# Designing a minibinder for a DUF4258 domain-containing protein

The target is a DUF4258 domain-containing protein.

Target sequence: MSKNLQSTCKKKNKENQRRGKRNRQRGAELQRLAVNTAKGYELEAFNRDRGGAQHEMGDVEIEGKYYGCKRRKTIATWVKPEKQEIGVVIREDRGEPYMVVPLDHYCLLLSLIKNTV

Starting binder sequence: NALDRVERNVARHVAARPGLRATVDPVVLEDTPESVVYRVTIRFYDADDPDGEPLATYTLKVRVEK

Predicted complex (target, then binder):
């Protein structure tokens, strides 16, 4: 009884370690995608997933600004822009609104701003 | 140059979005010995409704050195 309980706890801890590693790898993939998307628009971009204060400021830096990266198996369909929409304005009741915009379009807009005089 | 960069980035965006078409229309605003400044109008369209109104229109000034 005692041995089986202790062995079960060690197995759960090892599974938790493996699950945590896979989640970090999947998060790192999103960070790389964001950086590569921005670089495709000739923006200066860096993965900032390590290093004290810079990591605490955000996962990705694009043109000197910091962004977080969040990955989930799914996100709600209603927050995704339709073909004709630039983005979707969302808010909680009494909350500040947010804009959901395709990453690629956001990077296009940054690139246009960067090239304007 | 900045006009080439704008054209490339618009083309990249169209390639990334199925069913999207775009136009890039530069117009000279200033022409000096050192550079040309363009007003560039970018329009995005639904490729399945090319006679429709643009989905988005962006206008910017770009300078191209001579």
């Amino acid at each position: 009884m005692s041995k089986n309980l202790q062995s079960t706890c060690k197995k759960k801890n090892k599974e938790n370690q493996r699950r945590g590693k896979r989640n970090r790898q999947r998060g790192a993939e999103l960070q790389r995608l964001a950086v590569n998307t921005a670089k495709g628009y000739e923006l200066e971009a860096f993965n900032r997933d390590r290093g004290g204060a810079q990591h605490e400021m955000g996962d990705v830096e694009i043109e000197g600004k910091y962004y977080g990266c969040k990955r989930r198996k799914t996100i709600a369909t209603w927050v995704k822009p339709e073909k004709q929409e630039i983005g979707v304005v969302i808010r909680e009741d009494r909350g500040e609104p947010y804009m959901v915009v395709p990453l690629d379009h956001y990077c296009l807009l940054l690139s246009l701003i960067k090239n304007t005089v | 140059n900045a006009l080439d960069r704008v054209e490339r980035n618009v083309a990249r965006h169209v390639a990334a979005r199925p069913g999207l078409r775009a136009t890039v229309d530069p117009v000279v605003l200033e022409d000096t010995p050192e550079s040309v400044v363009y007003r560039v109008t970018i329009r995005f369209y639904d490729a399945d409704d090319p006679d429709g109104e643009p989905l988005a229109t962006y206008t910017l000034k770009v300078r191209v050195e001579k």

Every structure and binding effect described here is a computed prediction, not a measurement.

## 1. N9V, H13Y and A15R

Q: In the binder's first helix, N9 lies against target Y41 and hydrogen-bonds to S111. Binder H13 sits among target Y41, D104, H105 and L108, hydrogen-bonding to all but the leucine, while binder A15 has no steady partner. What do N9V, H13Y and A15R do together?

A: They are predicted to be neutral, so the starting sequence remains the working design. V9 meets target Y41, E42 and L108 but gives up the S111 bond. Y13 keeps its bond to target H105 but not to D104, which gains a salt bridge from binder R17. R15 finds no partner. Gains and losses may cancel.

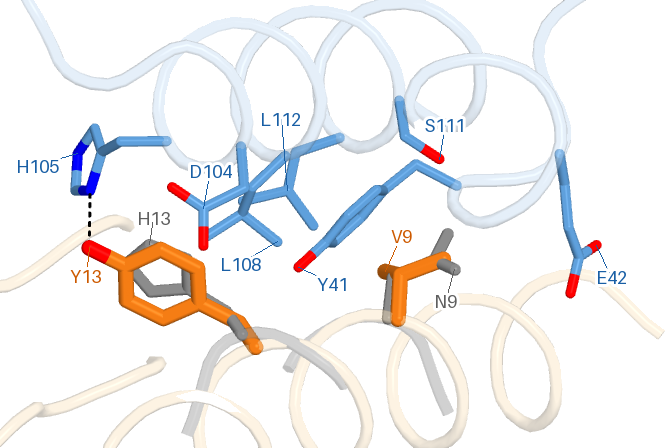
H13Y and N9V near target Y41, D104, H105, L108 and S111, with old side chains gray, new ones orange and target residues blue. Only one of the repeated predictions is pictured each time, with dashes for its possible hydrogen bonds; some don't hold up in repeat predictions, and the text doesn't count them.

## 2. V6I, R12L and I42W

Q: The binder's helix places V6 against target L112 and N115, and R12 against G40 and Y41. From the second strand, binder I42 also reaches target L112. How do V6I, R12L and I42W fare?

A: The candidate ranks far worse, and no reliable complex emerges. Enlarging both side chains beside target L112 may crowd the interface, though losing R12 could also matter.

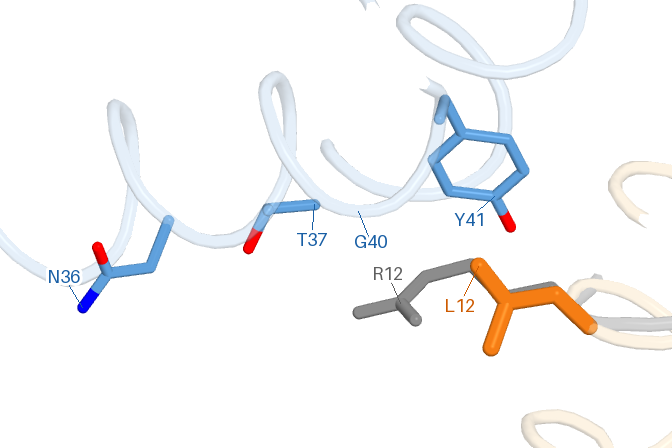
R12L with target N36, T37, G40 and Y41.

## 3. L20Y

Q: L20, on the binder's first strand, makes no lasting contact with the target. What follows from L20Y?

A: Predicted affinity holds about level, and the mutation is not kept. The tyrosine rests on target K83 and hydrogen-bonds to its backbone, but this added contact is apparently not enough alone.

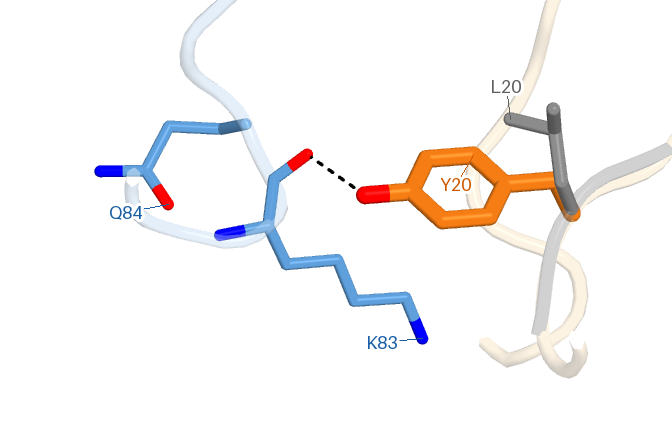
L20Y with target K83 and Q84.

## 4. A2Q, I42L and V62I

Q: Binder A2, at the start of the helix, grazes target N115, and binder V62, on the third strand, grazes N115 and V117. Binder I42 leans on target L112. What is the effect of A2Q, I42L and V62I?

A: The combination is computed to be unfavorable. Q2 has no steady partner, L42 still meets target L112, and I62 stays peripheral. Farther off, target H105 loses its hydrogen bond with binder H13 and its packing with binder Y58. The fit may have shifted, but no single mutation can be blamed.

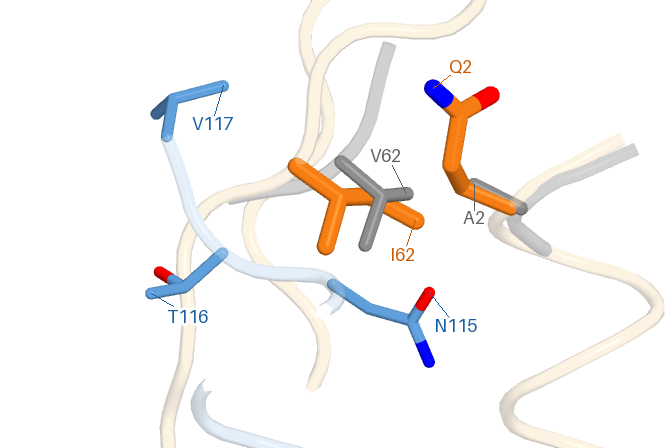
V62I and A2Q with target N115, T116 and V117.

## 5. R63Q

Q: Near the end of the binder's third strand, R63 only brushes target V117. Does R63Q change the prediction?

A: The candidate ranks about the same and is set aside. Glutamine settles more closely against target V117, but contact with this terminal residue's side chain seems to count for little.

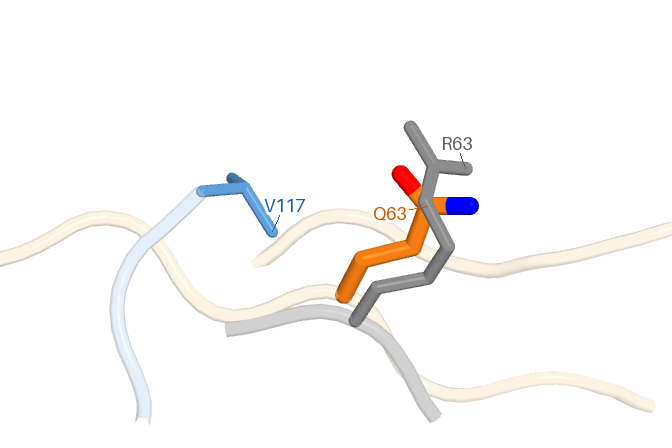
R63Q with target V117.

## 6. Y58Q

Q: Y58, on the binder's third strand, hydrogen-bonds to target H105 and lies against H105, L109 and L112. How does Y58Q compare?

A: Predicted affinity falls sharply. Glutamine makes only glancing contact with target L109. Although it can form hydrogen bonds, it probably cannot replace a broad ring that covers leucines while holding a hydroxyl toward the histidine.

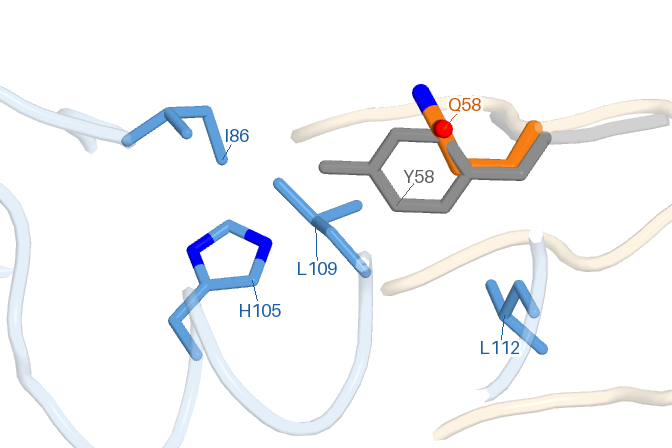
Y58Q with target I86, H105, L109 and L112.

## 7. L55R

Q: Binder L55, earlier on the same strand, rests on target Q84. What happens with L55R?

A: The result is a poorer predicted binder. Arginine touches target K83 and Q84 and hydrogen-bonds to the K83 backbone, but it also brings positive charge close to that lysine. Repulsion may outweigh the new bond. Target H105 also loses its bond to binder H13 and its packing with binder Y58.

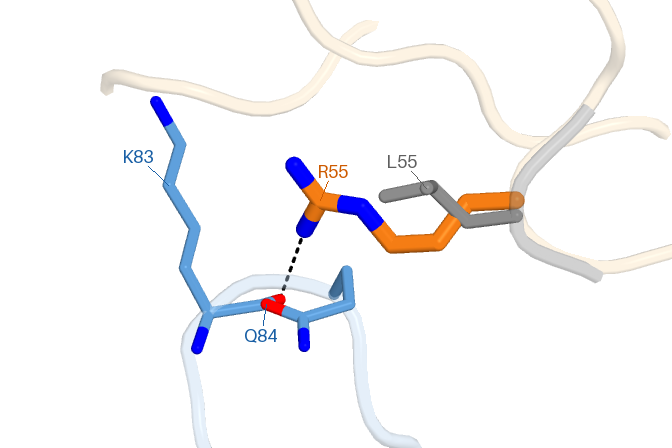
L55R with target K83 and Q84.

## 8. Y58V

Q: Binder Y58 spans target H105, L109 and L112. Valine is small, hydrophobic and well suited to strands, so what does Y58V do?

A: It is predicted to be deleterious, though less so than Y58Q. Valine just reaches target L112 and makes no bond to H105. A nonpolar group probably suits these leucines better than an amide does, but this one is too short to fill the site.

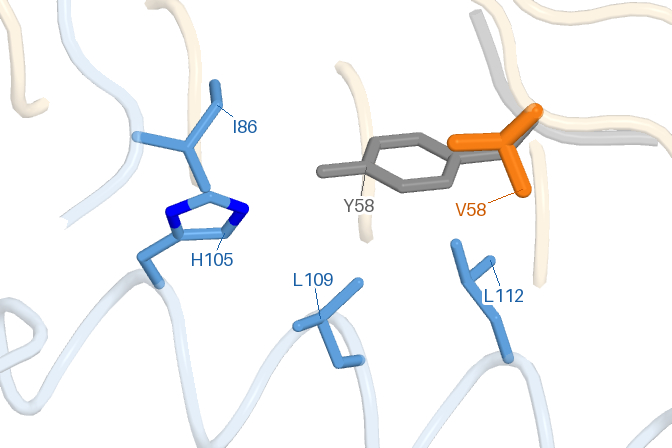
Y58V with target I86, H105, L109 and L112.

## 9. R63A

Q: Binder R63 has only marginal contact with target V117. What if R63A removes most of the side chain?

A: Predicted affinity is essentially unchanged, and the working design stands. Alanine also skims target V117. With arginine, glutamine and alanine performing alike, this side chain appears to contribute little.

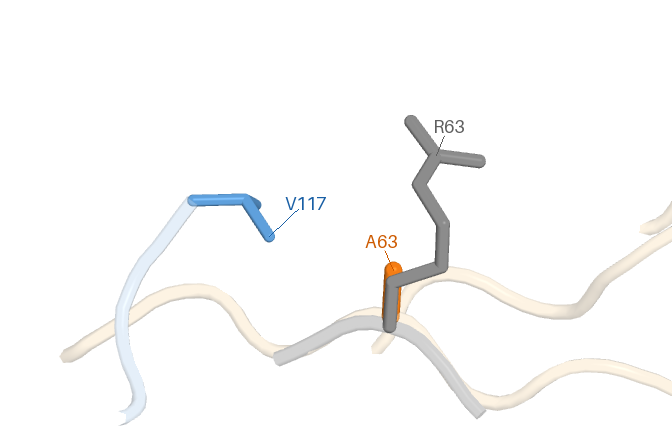
R63A with target V117.

## 10. A16S, L20Y and F44L

Q: A16, at the end of the binder's helix, lightly touches target D104. Binder L20 has no steady partner, and F44, on the binder's second strand, lies on target L108. How do A16S, L20Y and F44L fare together?

A: Predicted affinity rises, and this candidate becomes the working design. S16 hydrogen-bonds to target D104, and Y20 rests on K83 and bonds to its backbone. L44 leaves target L108 and only brushes H105, which loses its bond to binder H13 and its packing with binder Y58.

A hydroxyl beside an aspartate is a plausible gain, but the credit cannot be divided. L20Y was neutral alone, so the benefit seems to require at least one of the other mutations.

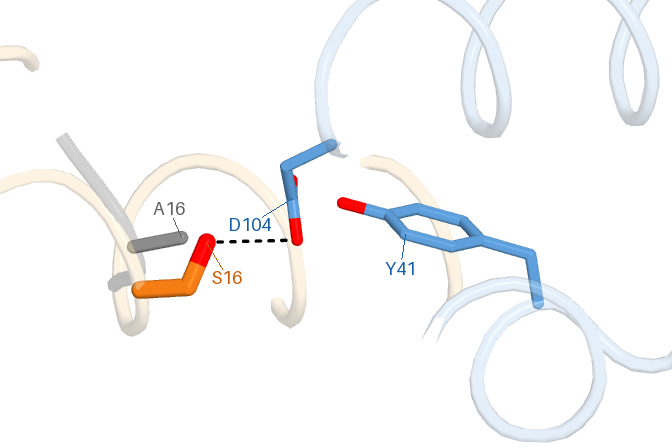
A16S with target Y41 and D104.

## 11. Y58E

Q: In the new working design, binder Y58 hydrogen-bonds to target H105 and covers L109 and L112. What comes of Y58E?

A: It is computed to be strongly unfavorable, with no trustworthy binding arrangement. Glutamate removes the ring and would place a charge against leucines, which is usually costly. The tyrosine outranks glutamine, valine and glutamate, suggesting that both size and nonpolar surface matter.

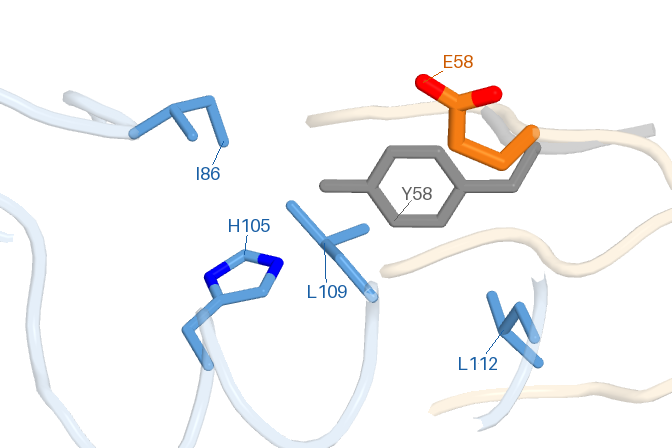
Y58E laid onto the working design's pose, with target I86, H105, L109 and L112.

## 12. R8F, N9R and R12K

Q: Along the binder's helix, R8 forms a salt bridge with target E42, N9 contacts Y41 and bonds to S111, and R12 lies over G40 and Y41. What do R8F, N9R and R12K yield?

A: They yield a much poorer predicted binder. F8 loses the salt bridge and hardly reaches target G40, while K12 packs as R12 did. R9 takes over the bridge to target E42 and bonds to N115 and the Y41 and S111 backbones.

Meanwhile, binder R5 loses its packing on target E42 and its bond to N115, and binder V6 leaves L112. The long R9 may win its contacts by displacing its neighbors, though its effect is not isolated.

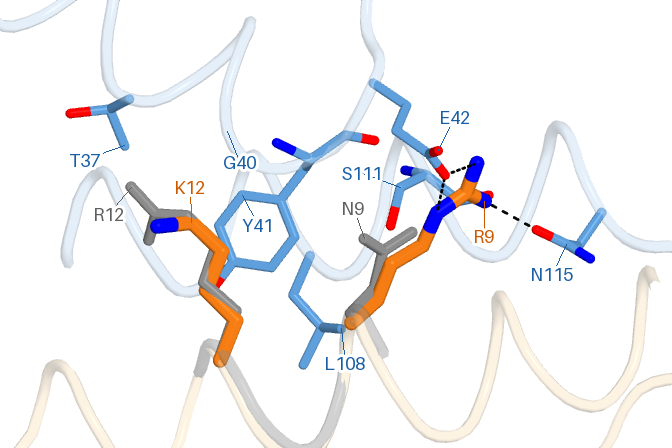
N9R and R12K with target G40, Y41, E42, S111 and N115.

## 13. I42V

Q: Binder I42 touches target L112 from the second strand. What does shortening it with I42V do?

A: The mutation is predicted to be neutral and is not adopted. Valine no longer makes steady contact with the target. The loss may be cheap because binder V6, Y58 and L60 also cover target L112.

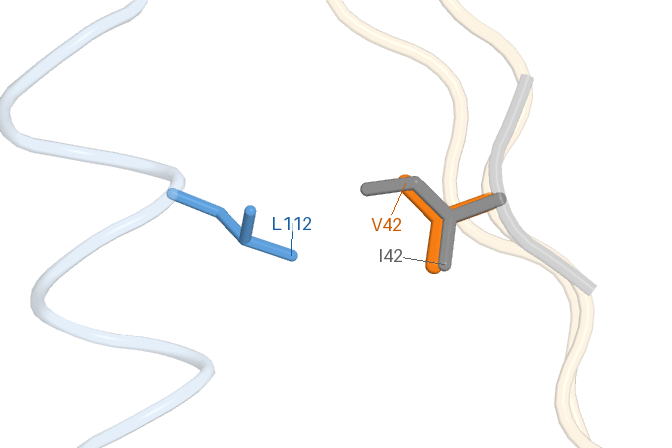
I42V with target L112.

## 14. H13Y

Q: Binder H13 now hydrogen-bonds to target Y41 and D104 and lies against Y41, H105 and L108. How does H13Y fare as a single mutation?

A: It is computed to be favorable and joins the working design. Y13 keeps the backbone bond to target Y41, packs against Y41, D104, H105 and L108, and hydrogen-bonds to H105. Binder R17 gains contact with target P102 and a salt bridge to D104.

The larger ring probably fills this site better, while R17 compensates for the lost bond to target D104. In candidate 1, N9V, A15R or the different background may have masked the benefit.

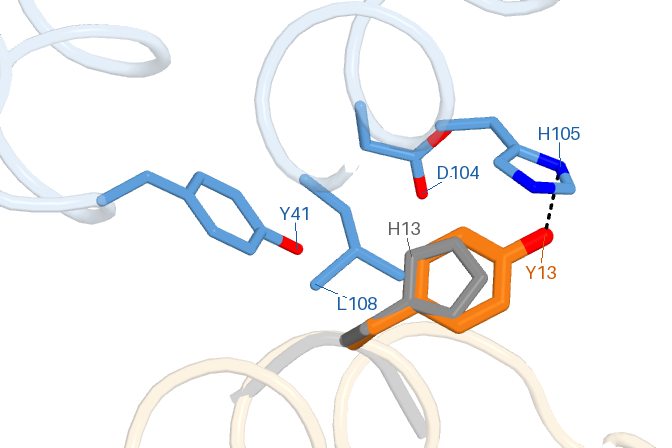
H13Y with target Y41, D104, H105 and L108.

## 15. L60M

Q: L60, on the binder's third strand, sits against target L112 and T116. What is the effect of L60M?

A: Predicted affinity barely moves, so leucine stays. Methionine keeps both contacts and extends to target N115, while binder V6 loses its own contact there. One flexible hydrophobic contact seems simply to replace another.

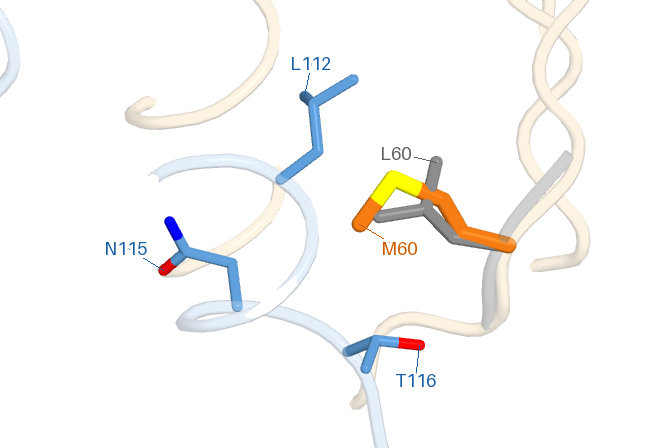
L60M with target L112, N115 and T116.

## 16. N9V, V10T and T59V

Q: Binder N9 rests on target Y41 and hydrogen-bonds to its backbone and to S111. Next along the helix, binder V10 skims target L108, while binder T59, on the third strand, has no steady partner. How do N9V, V10T and T59V compare?

A: The candidate ranks worse. V9 packs against target Y41, E42, L108 and S111 but cannot make asparagine's side-chain bonds. T10 remains marginal and V59 finds no partner. Binder R5 gains polar contacts, but binder A56 leaves target I86 and binder Y58 leaves L112.

Losing the N9 bonds may contribute, which would also fit the lack of gain in candidate 1, although N9V is never tested alone.

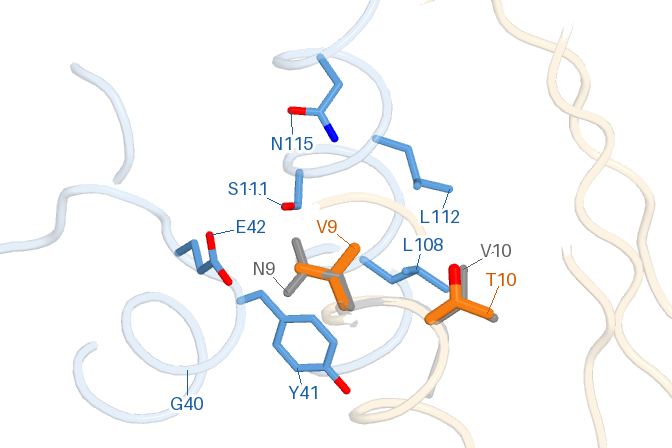
N9V and V10T with target Y41, E42, L108, S111 and L112.

## 17. Y20L, K61R and V62I

Q: Binder Y20 lies on target K83 and bonds to its backbone. On the third strand, the backbone of binder K61 bonds to target T116 and V117, and binder V62 grazes N115 and V117. What do Y20L, K61R and V62I do?

A: Predicted affinity falls. L20 loses target K83, R61 preserves the backbone bonds, and I62 remains at the edge. Losing Y20 is the most visible change, but that tyrosine was neutral when added alone, and V62I also appears in the unfavorable candidate 4. The cause remains open.

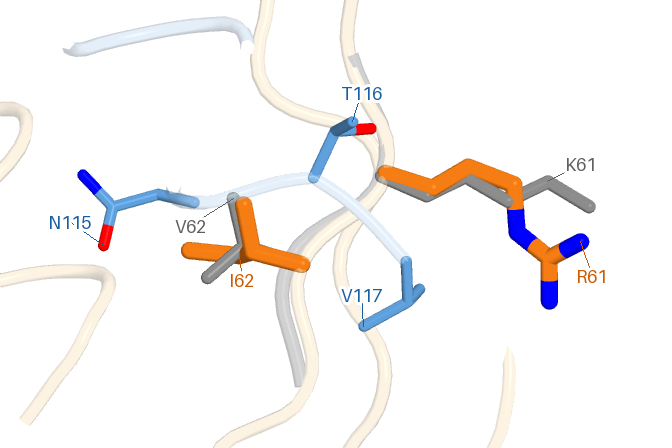
K61R and V62I with target N115, T116 and V117.

## 18. V6F, Y13D and Y20E

Q: Binder V6 meets target L112 and N115, binder Y13 sits among Y41, D104, H105 and L108, and binder Y20 holds K83. What results from V6F, Y13D and Y20E?

A: The set is predicted to be severely deleterious, and the complex can no longer be placed with confidence. D13 would trade a well-packed ring for a negative charge beside target D104, F6 may crowd L112, and E20 removes another ring. Their separate effects are unknown.

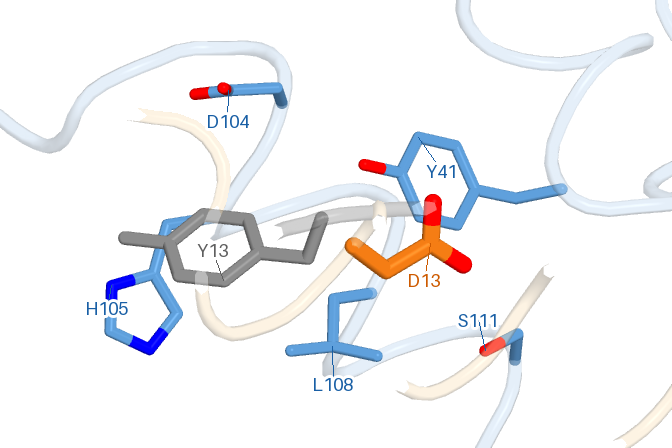
Y13D laid onto the working design's pose, with target Y41, D104, H105, L108 and S111.

## What the predictions favor

The best design is candidate 14, which carries H13Y, A16S, L20Y and F44L. It ranks better than the starting binder, and its interface is predicted with confidence.

Final binder sequence: NALDRVERNVARYVASRPGYRATVDPVVLEDTPESVVYRVTIRLYDADDPDGEPLATYTLKVRVEK

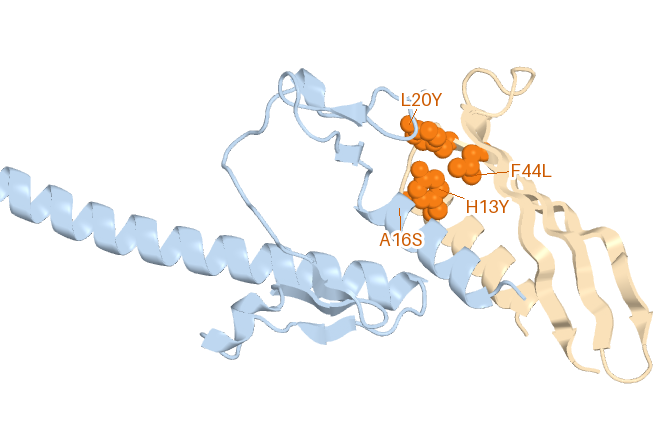
The final complex, with the target pale blue, the binder pale orange and side chains that differ from the start as orange spheres.

The predictions favor tyrosines at binder positions 13 and 58, each hydrogen-bonding to target H105 while covering neighboring leucines. These have the clearest support from single mutations. Around target L112, medium-sized hydrophobic residues at binder positions 6, 42 and 60 appear sufficient. Valine is tolerated at 42 and methionine at 60, while position 63 accepts varied side chains.

Polar contacts surround this core, though their individual contributions are untested or uncertain. Binder R5, R8, N9 and R12 engage target G40 to E42, S111 and N115, and binder S16 and R17 pair with target D104. Binder Y20, D46 and D48 surround target K83, and the backbone of binder K61 holds target T116 and V117.

The predictions argue against small or polar replacements for binder Y58 and against positive charge at binder position 55, beside target K83. More tentatively, since these changes came in groups, they disfavor bulky aromatics at binder positions 6 and 42, an acid at 13 and replacing N9.